Mutations in an antibody Fv designed against a type I restriction-modification specificity protein

Target, a DNA specificity domain-containing protein from Clostridiaceae (possibly a single domain): MFGDQNTNSKNLEKVYLKDISELITKGASPNWQGIEYVDDDTQTLFVTSENVREGYIDLSKKKYLMDAFNEKQKRSILNNGDFLINIVGASIGRAAQFNLDIKANINQAVALVRIKKGLVNDKYMLEYLNSPKALQMYKSMQVSVARANLSLQNINDLEILLPPMELQNQFANFVKQVDKLKFILHLV

Starting Fv: VH: QVQLVQSGAEVKKPGASVKVSCKASGYLFSSSLISWVRQAPGQGLEWMGWILVYKGVASYNQKLQGRVTMTTDTSTSTAYMELRSLRSDDTAVYYCARSNILFGEGLGYWGQGTLVTVSS VL: DIVMTQSPDSLAVSLGERATINCKSSQSLTDGDQPPFIVTWYQQKPGQPPKLLIYWTSYRASGVPDRFSGSGSGTDFTLTISSLQAEDVAVYYCQSNYINSFTFGQGTKLEIK

Modelled complex:
């Protein structure tokens, strides 16, 4: 599904994630910043690895921080379209796309990847980041199972298979249809 | 080196079932789209269905829907195709084949084929 | 169901000459927001599994000689062998790659004239 020597790879450009991204960073702990959680939904939504699921952000439990966190952690303020990747613990490699128009930031267990415009189909990239190939890469980058984590350098060096946009779009449409089939089978 | 090795030839009676195995090696099995294709003697190729391993989703040729089930066992890197309620016109060579990472890149690797003969 | 119809059913071509095999789908898959229809071509020799030649309508598989090319759009697709070689004697199949209809054409037998 991702990469194969038999189909000639000249259409299957391989790049590092850093080379197609305008920003790769991670968040910070609010405790290190002296900033406490607040029960005020007009403040900054705080997204952690508990919220980042495979393919979606789970907001069933929301946490908020005073906007002062954003003043200290400007680089990790989320934009619409940003990809989030868990980098600590058992959830390493779960990736989701942030697509809300809300002030938001992340903790140190989540990497933010902001891809340069026009290079990727979002659904293609999200499926790639959650694919068995990507999970194999995450596992090979870890030094110790007991202290499972990924560094920002590991995220920078992720190898991305980047075919022409029309092929990315065809894959995205195929996966959307597969996901629809999977949903129907669960209803039956 | 990528290989798909299929189970041996089978002789079955009408009404029985057959389950053909396809053991993969030399690549990441969970990232595969596995297709099953059959060829009756002297005839062309007939697509039976595919299974996308990591999503656990299969799609079948409508002409065979209801009689065919495709499964995988990732612990042994093996795909299975079961065809039930066999008829004499199910006599064919059955192939497993692997598609590349992108949907529609074609079936680049093929098993050696399994002859299934259905006779009274 | 998409029906893929090949023409001709058999073809005899002199060594070094051009061979052309056509494949027509029963419906167009180039609708508005849909991806382009894609066709795959295979070569099969007696007693062997099929061999992938062309994918995505026009991309050669690894190890396939430059004399093989694919083209087409809409419902009409073509496999061309620009200069026929003796080892090209085989049956050729097209296949649709539409998600629920991976059907093959009936095959075209290619022989030396």
């Amino acid at each position: 599904m991702f990469g194969d020597q038999n189909t000639n790879s000249k259409n299957l450009e391989k790049v590092y994630l850093k080379d197609i991204s305008e920003l790769i960073t991670k968040g910070a702990s609010p405790n290190w910043q002296g900033i406490e959680y607040v029960d005020d939904d007009t403040q900054t939504l705080f997204v952690t690895s508990e919220n980042v699921r495979e393919g979606y952000i789970d907001l069933s439990k929301k946490k908020y921080l005073m906007d002062a966190f954003n003043e200290k952690q400007k680089r990790s303020i989320l934009n619409n379209g940003d990809f989030l990747i868990n980098i600590v613990g058992a959830s390493i490699g779960r990736a989701a796309q942030f697509n809300l128009d809300i002030k938001a930031n992340i903790n140190q267990a989540v990497a933010l990847v902001r891809i340069k415009k026009g290079l990727v189909n979002d659904k293609y990239m999200l499926e790639y980041l959650n694919s068995p190939k990507a999970l194999q890469m995450y596992k090979s980058m870890q030094v110790s199972v007991a202290r499972a984590n990924l560094s920002l350098q590991n995220i920078n060096d992720l190898e991305i298979l980047l075919p022409p946009m029309e092929l990315q779009n065809q894959f995205a449409n195929f996966v959307k249809q597969v996901d629809k089939l999977k949903f129907i089978l669960h209803l039956v | 080196q990528v290989q798909l090795v299929q189970s041996g030839a089978e002789v079955k009676k009408p009404g029985a079932s057959v389950k053909v195995s396809c053991k993969a090696s030399g690549y990441l099995f969970s990232s595969s789209l596995i297709s099953w294709v059959r060829q009756a003697p002297g005839q062309g190729l007939e697509w039976m269905g595919w299974i996308l391993v990591y999503k656990g989703v299969a799609s079948y040729n409508q002409k065979l829907q209801g009689r065919v089930t495709m499964t995988t066992d990732t612990s042994t890197s093996t795909a299975y195709m079961e065809l039930r309620s066999l008829r004499s016109d199910d006599t064919a060579v059955y192939y497993c084949a692997r598609s590349n990472i992108l949907f529609g890149e074609g079936l680049g690797y093929w098993g050696q084929g399994t002859l299934v003969t259905v006779s009274s | 169901d998409i029906v893929m119809t090949q023409s001709p059913d058999s073809l005899a071509v002199s060594l070094g000459e051009r061979a052309t095999i056509n494949c027509k789908s029963s419906q167009s898959l180039t609708d508005g927001d849909q991806p382009p229809f894609i066709v795959t071509w295979y070569q099969q020799k007696p007693g062997q599994p099929p061999k992938l030649l062309i994918y995505w309508t026009s991309y050669r598989a690894s190890g396939v000689p430059d004399r093989f090319s694919g083209s087409g759009s809409g419902t009409d697709f073509t496999l061309t062998i620009s200069s026929l070689q003796a080892e090209d004697v085989a049956v050729y199949y097209c296949q649709s790659n539409y998600i629920n209809s991976f059907t093959f054409g009936q095959g075209t037998k290619l022989e030396i004239k």

The site is largely helical. Target F171, F174 and V178 offer a hydrophobic surface near acidic E127 and D179, and the target's N-terminal residues also meet the Fv. Numbering is sequential along each chain. All structures and binding effects are computed, not measured. The starting Fv is the first lead.

Round 1 combines VH Y109N and VL I99Q. Y109 rests against target N6, and I99 against target F174 and Q177. With these mutations, the complex is predicted to form about as readily, and the lead stands. N109 hydrogen-bonds to N6, while Q99 only grazes F174. New polar bonding may offset lost packing.

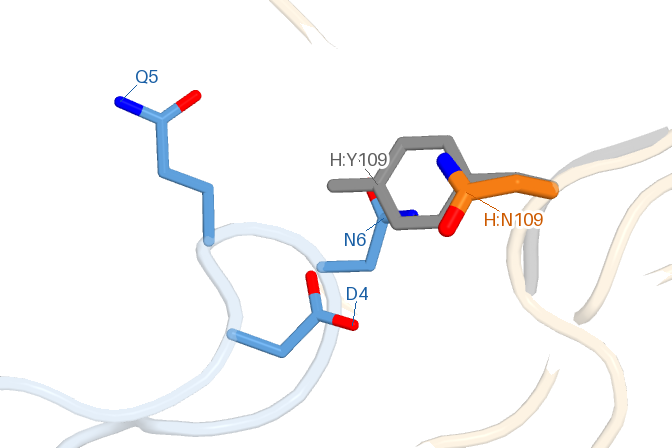
VH Y109N near target D4, Q5 and N6, with the old side chain gray, the new one orange and the target blue. Each close-up shows one of several predicted models, with close polar atoms joined by dashes; only those that persist from model to model count as bonds in the text.

Round 2 introduces VH L52D and VL P35L, at residues touching target V178 and Q170, respectively. Together they appear to disfavor predicted binding strongly, and are dropped. No reliable pose emerges. A carboxylate probably suits hydrophobic V178 poorly, and losing proline may loosen CDR-L1.

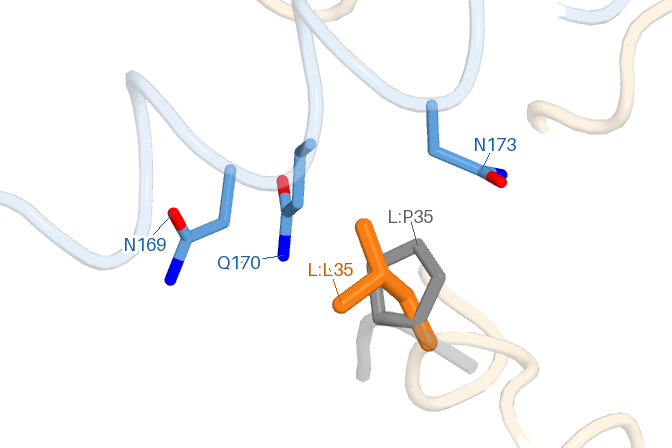
VL P35L near target N169, Q170 and N173.

Round 3 tests VH N100Q, VH F103W and VL I38V. N100 contacts target D4 and hydrogen-bonds to T7, F103 meets target F174, and I38 brushes target Q170. The set leaves a predicted binder of about equal strength and is not kept. Q100 touches T7 without the hydrogen bond, W103 lies against target L12, Y124 and P163, and V38 still brushes Q170. Contacts seem merely to be traded.

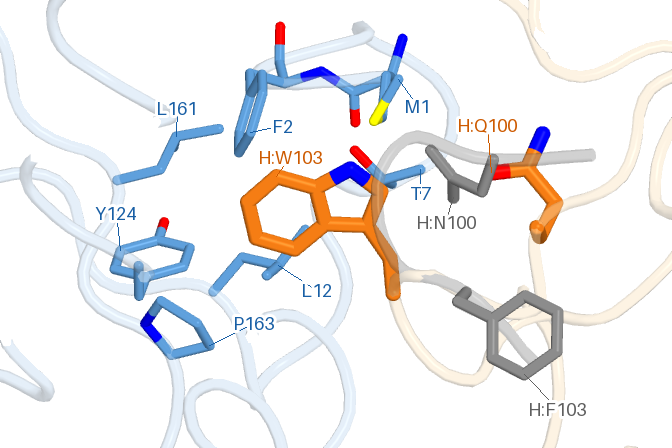
VH N100Q and F103W near target T7, L12, Y124 and P163.

Round 4 makes VH E105S, VL S62Y and VL I99Y. E105 grazes target T7 and L12, S62 shares a backbone hydrogen bond with target N6, and I99 contacts target F174 and Q177. The mutant complex is expected to form far less readily, so the lead is unchanged. Without a dependable pose, the cause cannot be assigned.

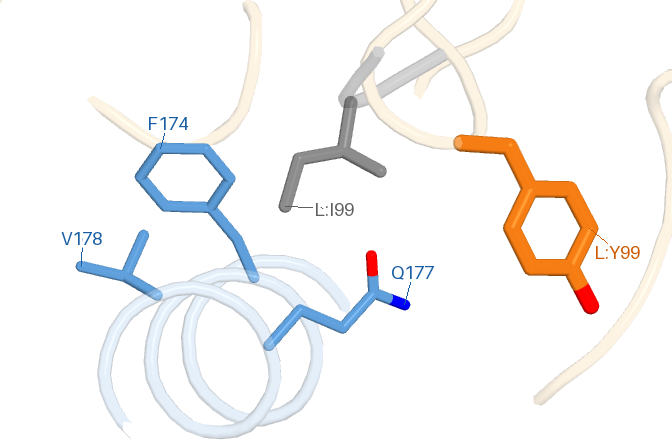
VL I99Y, overlaid on the earlier pose, near target F174, Q177 and V178.

Round 5 pairs VH E105Y with VL Y59T. E105 lies at the edge of target T7 and L12, and Y59 rests on target N11. The pair appears to disfavor modelled binding sharply and is discarded. The pose is again uncertain. Both E105 replacements accompany large losses, hinting at a role its sparse contacts do not explain.

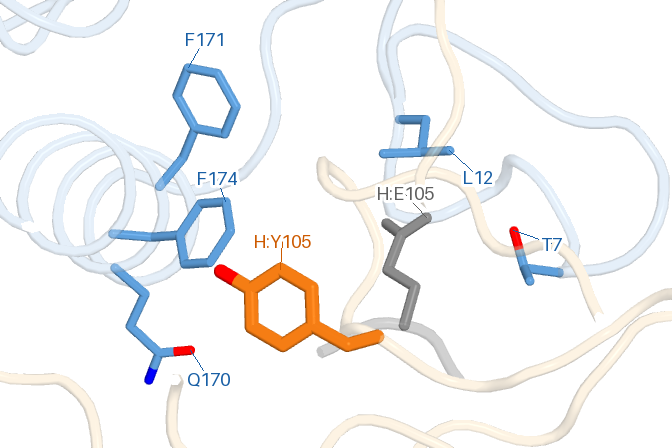
VH E105Y, overlaid on the earlier pose, near target T7, L12 and F174.

Round 6 comprises VH L102F, VL I99F and VL F102W. VH L102 contacts target P163 and F171, VL I99 meets target F174 and Q177, and VL F102 has no stable contact. These mutations yield a stronger predicted binder, which becomes the current lead. In a shifted pose, VH F102 lies among target Y124, E127, Y128, S131 and F171. VL F99 extends its reach to target V178 and L181, while VL W102 only skims F174. Larger rings plausibly fill both hydrophobic patches better, although no mutation is isolated.

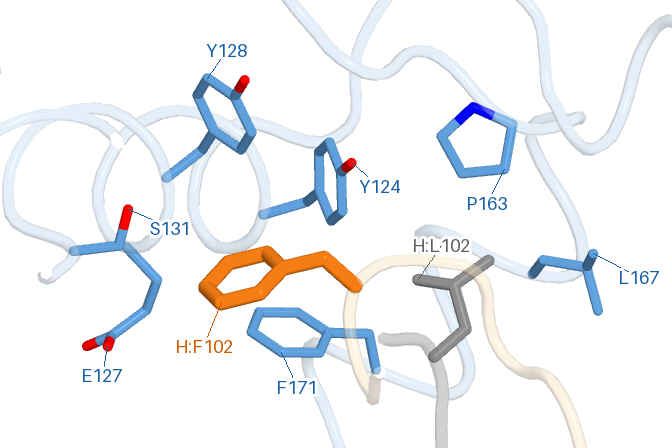
VH L102F near target Y124, E127, Y128, S131 and F171.

Round 7 applies VH S31D and VL I38T, at residues that lightly touch target P132 and Q170, respectively. The complex is predicted to form more readily, and both mutations are carried forward. The pose shifts, with D31 just reaching target S131, P132 and K133, and T38 still grazing Q170. Attraction between aspartate and K133 may help, but such faint contacts leave the gain largely unexplained.

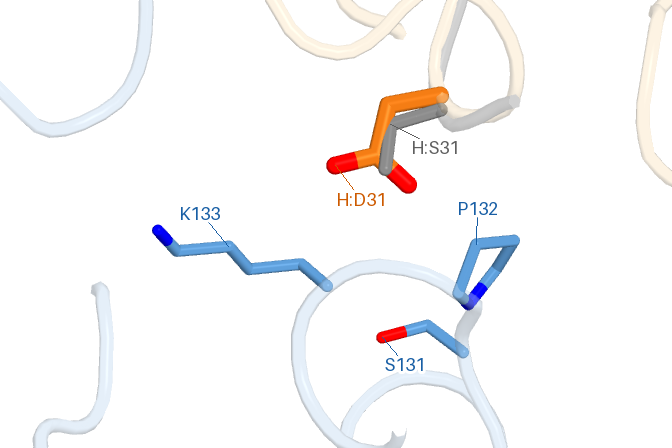
VH S31D near target S131, P132 and K133.

Round 8 tests VH L28D, VL R60F and VL F99M. L28 rests on target P132 and K133, R60 brushes target N11, and F99 covers target F174, Q177, V178 and L181. As a set, they appear to disfavor predicted binding heavily, and the lead stands. D28 hydrogen-bonds to target Q136, F60 skims target N8 and N11, and M99 keeps only a faint contact with Q177. Lost nonpolar packing at 28 and 99 is a likely cost.

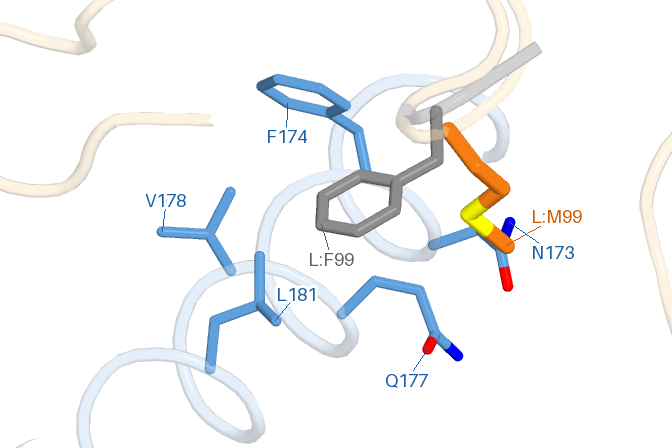
VL F99M near target F174, Q177, V178 and L181.

Round 9 combines VH K55N, VL Y59V and VL F99L. K55 forms salt bridges with target E127 and D179, touches V178 and has a backbone hydrogen bond to K182. Y59 meets target N11, and F99 spans the target's F174 patch. The result is a much weaker predicted binder, which is set aside. No trustworthy pose is found. Neutral asparagine cannot replace the salt bridges, though the smaller VL side chains may also contribute.

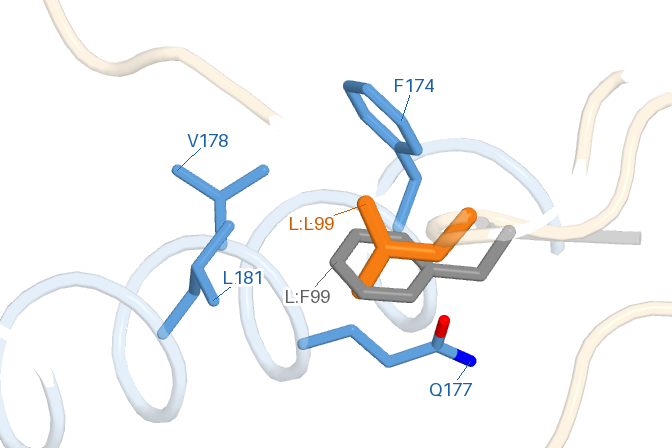
VL F99L near target F174, Q177, V178 and L181.

Round 10 introduces VH D31S, VH N100P and VL F99I. D31 borders target S131, P132 and K133, N100 grazes target D4, and F99 occupies the same patch. The complex is expected to form much less readily, and the lead is retained. S31 only brushes P132, P100 rests on D4, and I99 no longer reaches target L181. VH F102 also loses a backbone hydrogen bond to target Y124, so proline may distort CDR-H3, compounding two reversions.

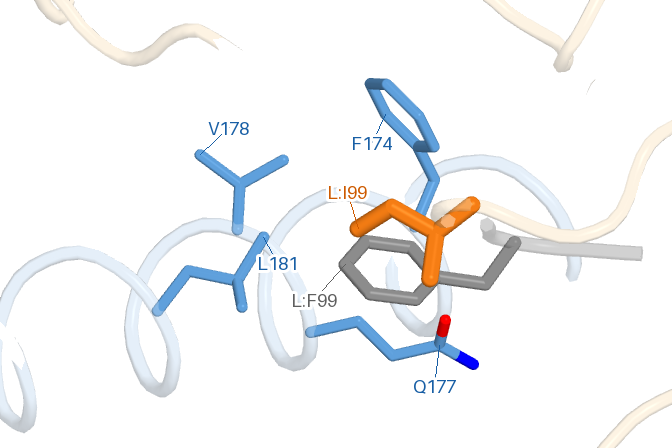
VL F99I near target F174, Q177, V178 and L181.

Round 11 makes VH I101V, VL P35A and VL T38I. I101 contacts target F171, P35 contacts target N169, Q170 and N173, and T38 skims Q170. The combination appears roughly neutral for predicted binding and is not adopted. V101 meets target F171 and F174, A35 loses steady contact, and I38 skims Q170 as before. The proline contacts seem dispensable here, and the tolerated reversion at 38 points tentatively to D31 for the round 7 gain.

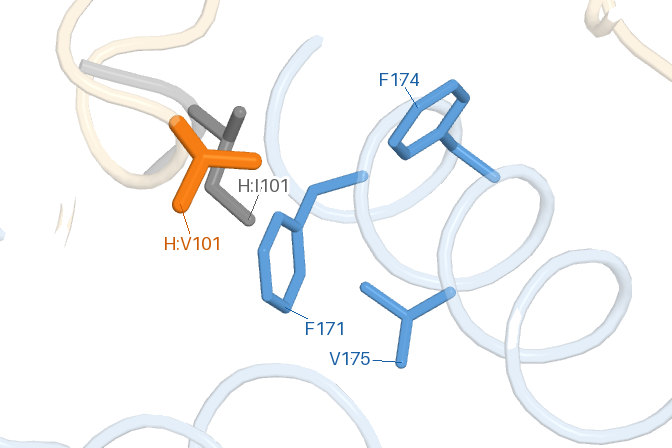
VH I101V near target F171, F174 and V175.

Round 12 applies VH L52I, F102Y and G108F. L52 touches target V178, F102 occupies the target's Y124/Y128 patch with a backbone hydrogen bond to Y124, and G108 has no stable contact. They leave a weaker predicted binder and are dropped. I52 adds target F174, and F108 meets target N6 and T7. Y102 hydrogen-bonds to target S131 but loses Y124 and E127, suggesting that its hydroxyl repositions the ring. Two VL contacts with target Q170 also disappear.

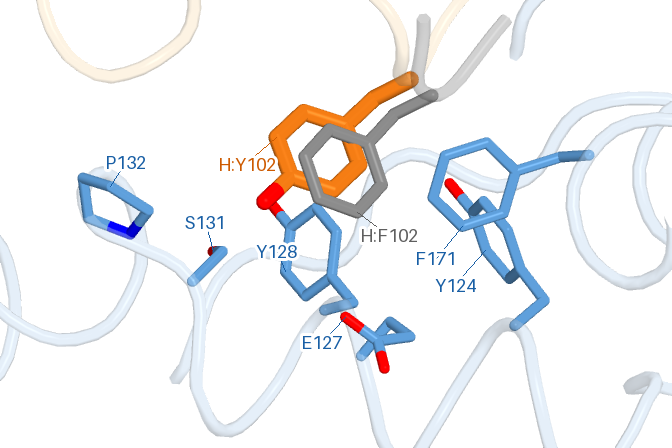
VH F102Y near target Y124, Y128, S131 and F171.

Round 13 tests VH R98Y, VH F102W and VL T38Y. R98 forms a salt bridge with target D4, F102 sits against target Y124, E127, Y128, S131 and F171, and T38 grazes target Q170. The complex is predicted to form more readily, and this variant becomes the current lead. The pose shifts, and Y98 makes no steady contact. VH W102 keeps the phenylalanine's contacts and adds target L161, Y38 settles against Q170, and VH D31 gains a salt bridge with target K133. Together these probably outweigh the lost D4 pairing.

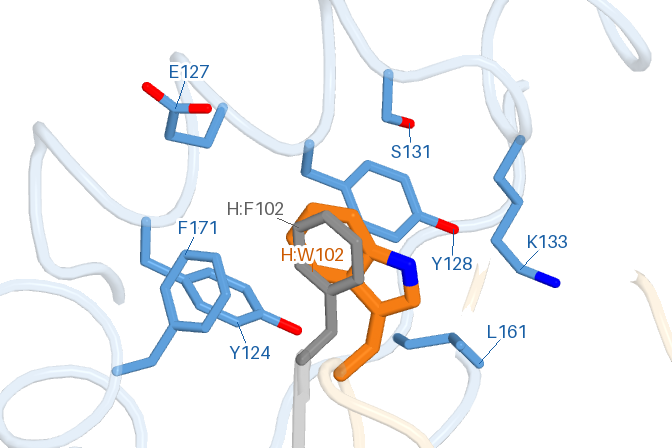
VH F102W near target Y124, Y128, L161 and F171.

Round 14 combines VH V57L, VL P35R and VL F99I. V57 contacts target V178, L181 and K182, P35 brushes target E166 and Q170, and F99 meets target F174, Q177 and V178. Together they appear to disfavor predicted binding strongly, and are discarded. In an altered pose, L57 loses L181, R35 finds no stable partner, and I99 touches the same residues as phenylalanine. VH K55 loses its V178 and K182 contacts, so the longer leucine may displace CDR-H2.

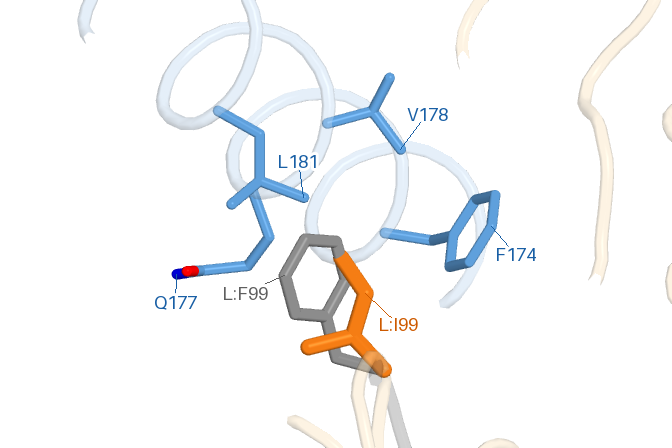
VL F99I near target F174, Q177, V178 and L181.

Round 15 introduces VH F103V, VL D31E and VL Y59F. F103 rests on target E13 and L161, VL D31 skims target N173, and Y59 lies against target E166 and L167, hydrogen-bonding to E166. Predicted binding is about as strong, and the lead stands. V103 meets target L12, E31 has no steady contact, and F59 moves to target N8. These contacts appear replaceable.

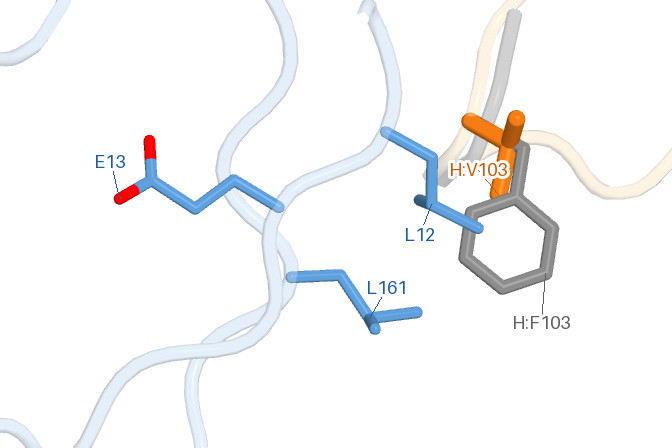
VH F103V near target L12, E13 and L161.

The best design is the round 13 variant, with a confidently modelled interface and far better predicted binding than the start. It carries VH S31D, R98Y and L102W, and VL I38Y, I99F and F102W.

Final Fv: VH: QVQLVQSGAEVKKPGASVKVSCKASGYLFSDSLISWVRQAPGQGLEWMGWILVYKGVASYNQKLQGRVTMTTDTSTSTAYMELRSLRSDDTAVYYCAYSNIWFGEGLGYWGQGTLVTVSS VL: DIVMTQSPDSLAVSLGERATINCKSSQSLTDGDQPPFYVTWYQQKPGQPPKLLIYWTSYRASGVPDRFSGSGSGTDFTLTISSLQAEDVAVYYCQSNYFNSWTFGQGTKLEIK

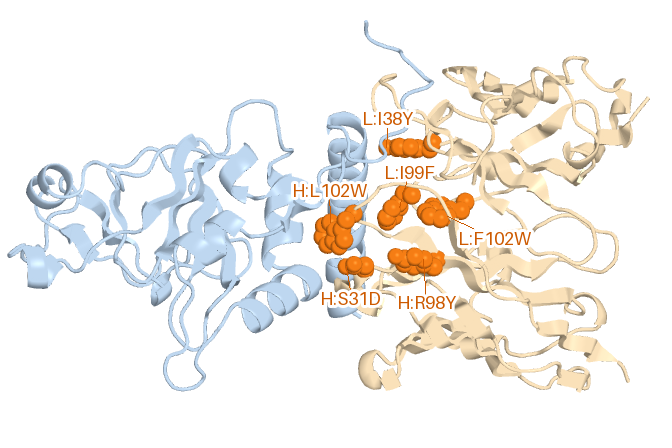
The final complex, with the target pale blue, the Fv pale orange and side chains differing from the start as orange spheres.

Although no mutation is tested alone, the predictions favor aromatic anchors on two target patches: tryptophan at VH 102 against Y124, Y128, L161 and F171, and phenylalanine at VL 99 against F174, Q177 and V178. Hydrophobic VH W50, L52 and V57 also cover target V178. Complementary charges flank this core, with VH K55 facing target E127 and D179, and VH D31 facing target K133. VL P36, Y38, W56 and Y59 line the target surface around E166 and Q170. VH 103 tolerates varied nonpolar sizes.

The predictions argue against replacing VL F99 with an aliphatic residue, tyrosine at VL 99 or VH 102, acidic residues at VH 28 or 52, and proline at VH 100. Variants that replace VH K55 or E105, enlarge VH V57 or VL P35, or remove the ring at VL 59 also fare poorly in the model.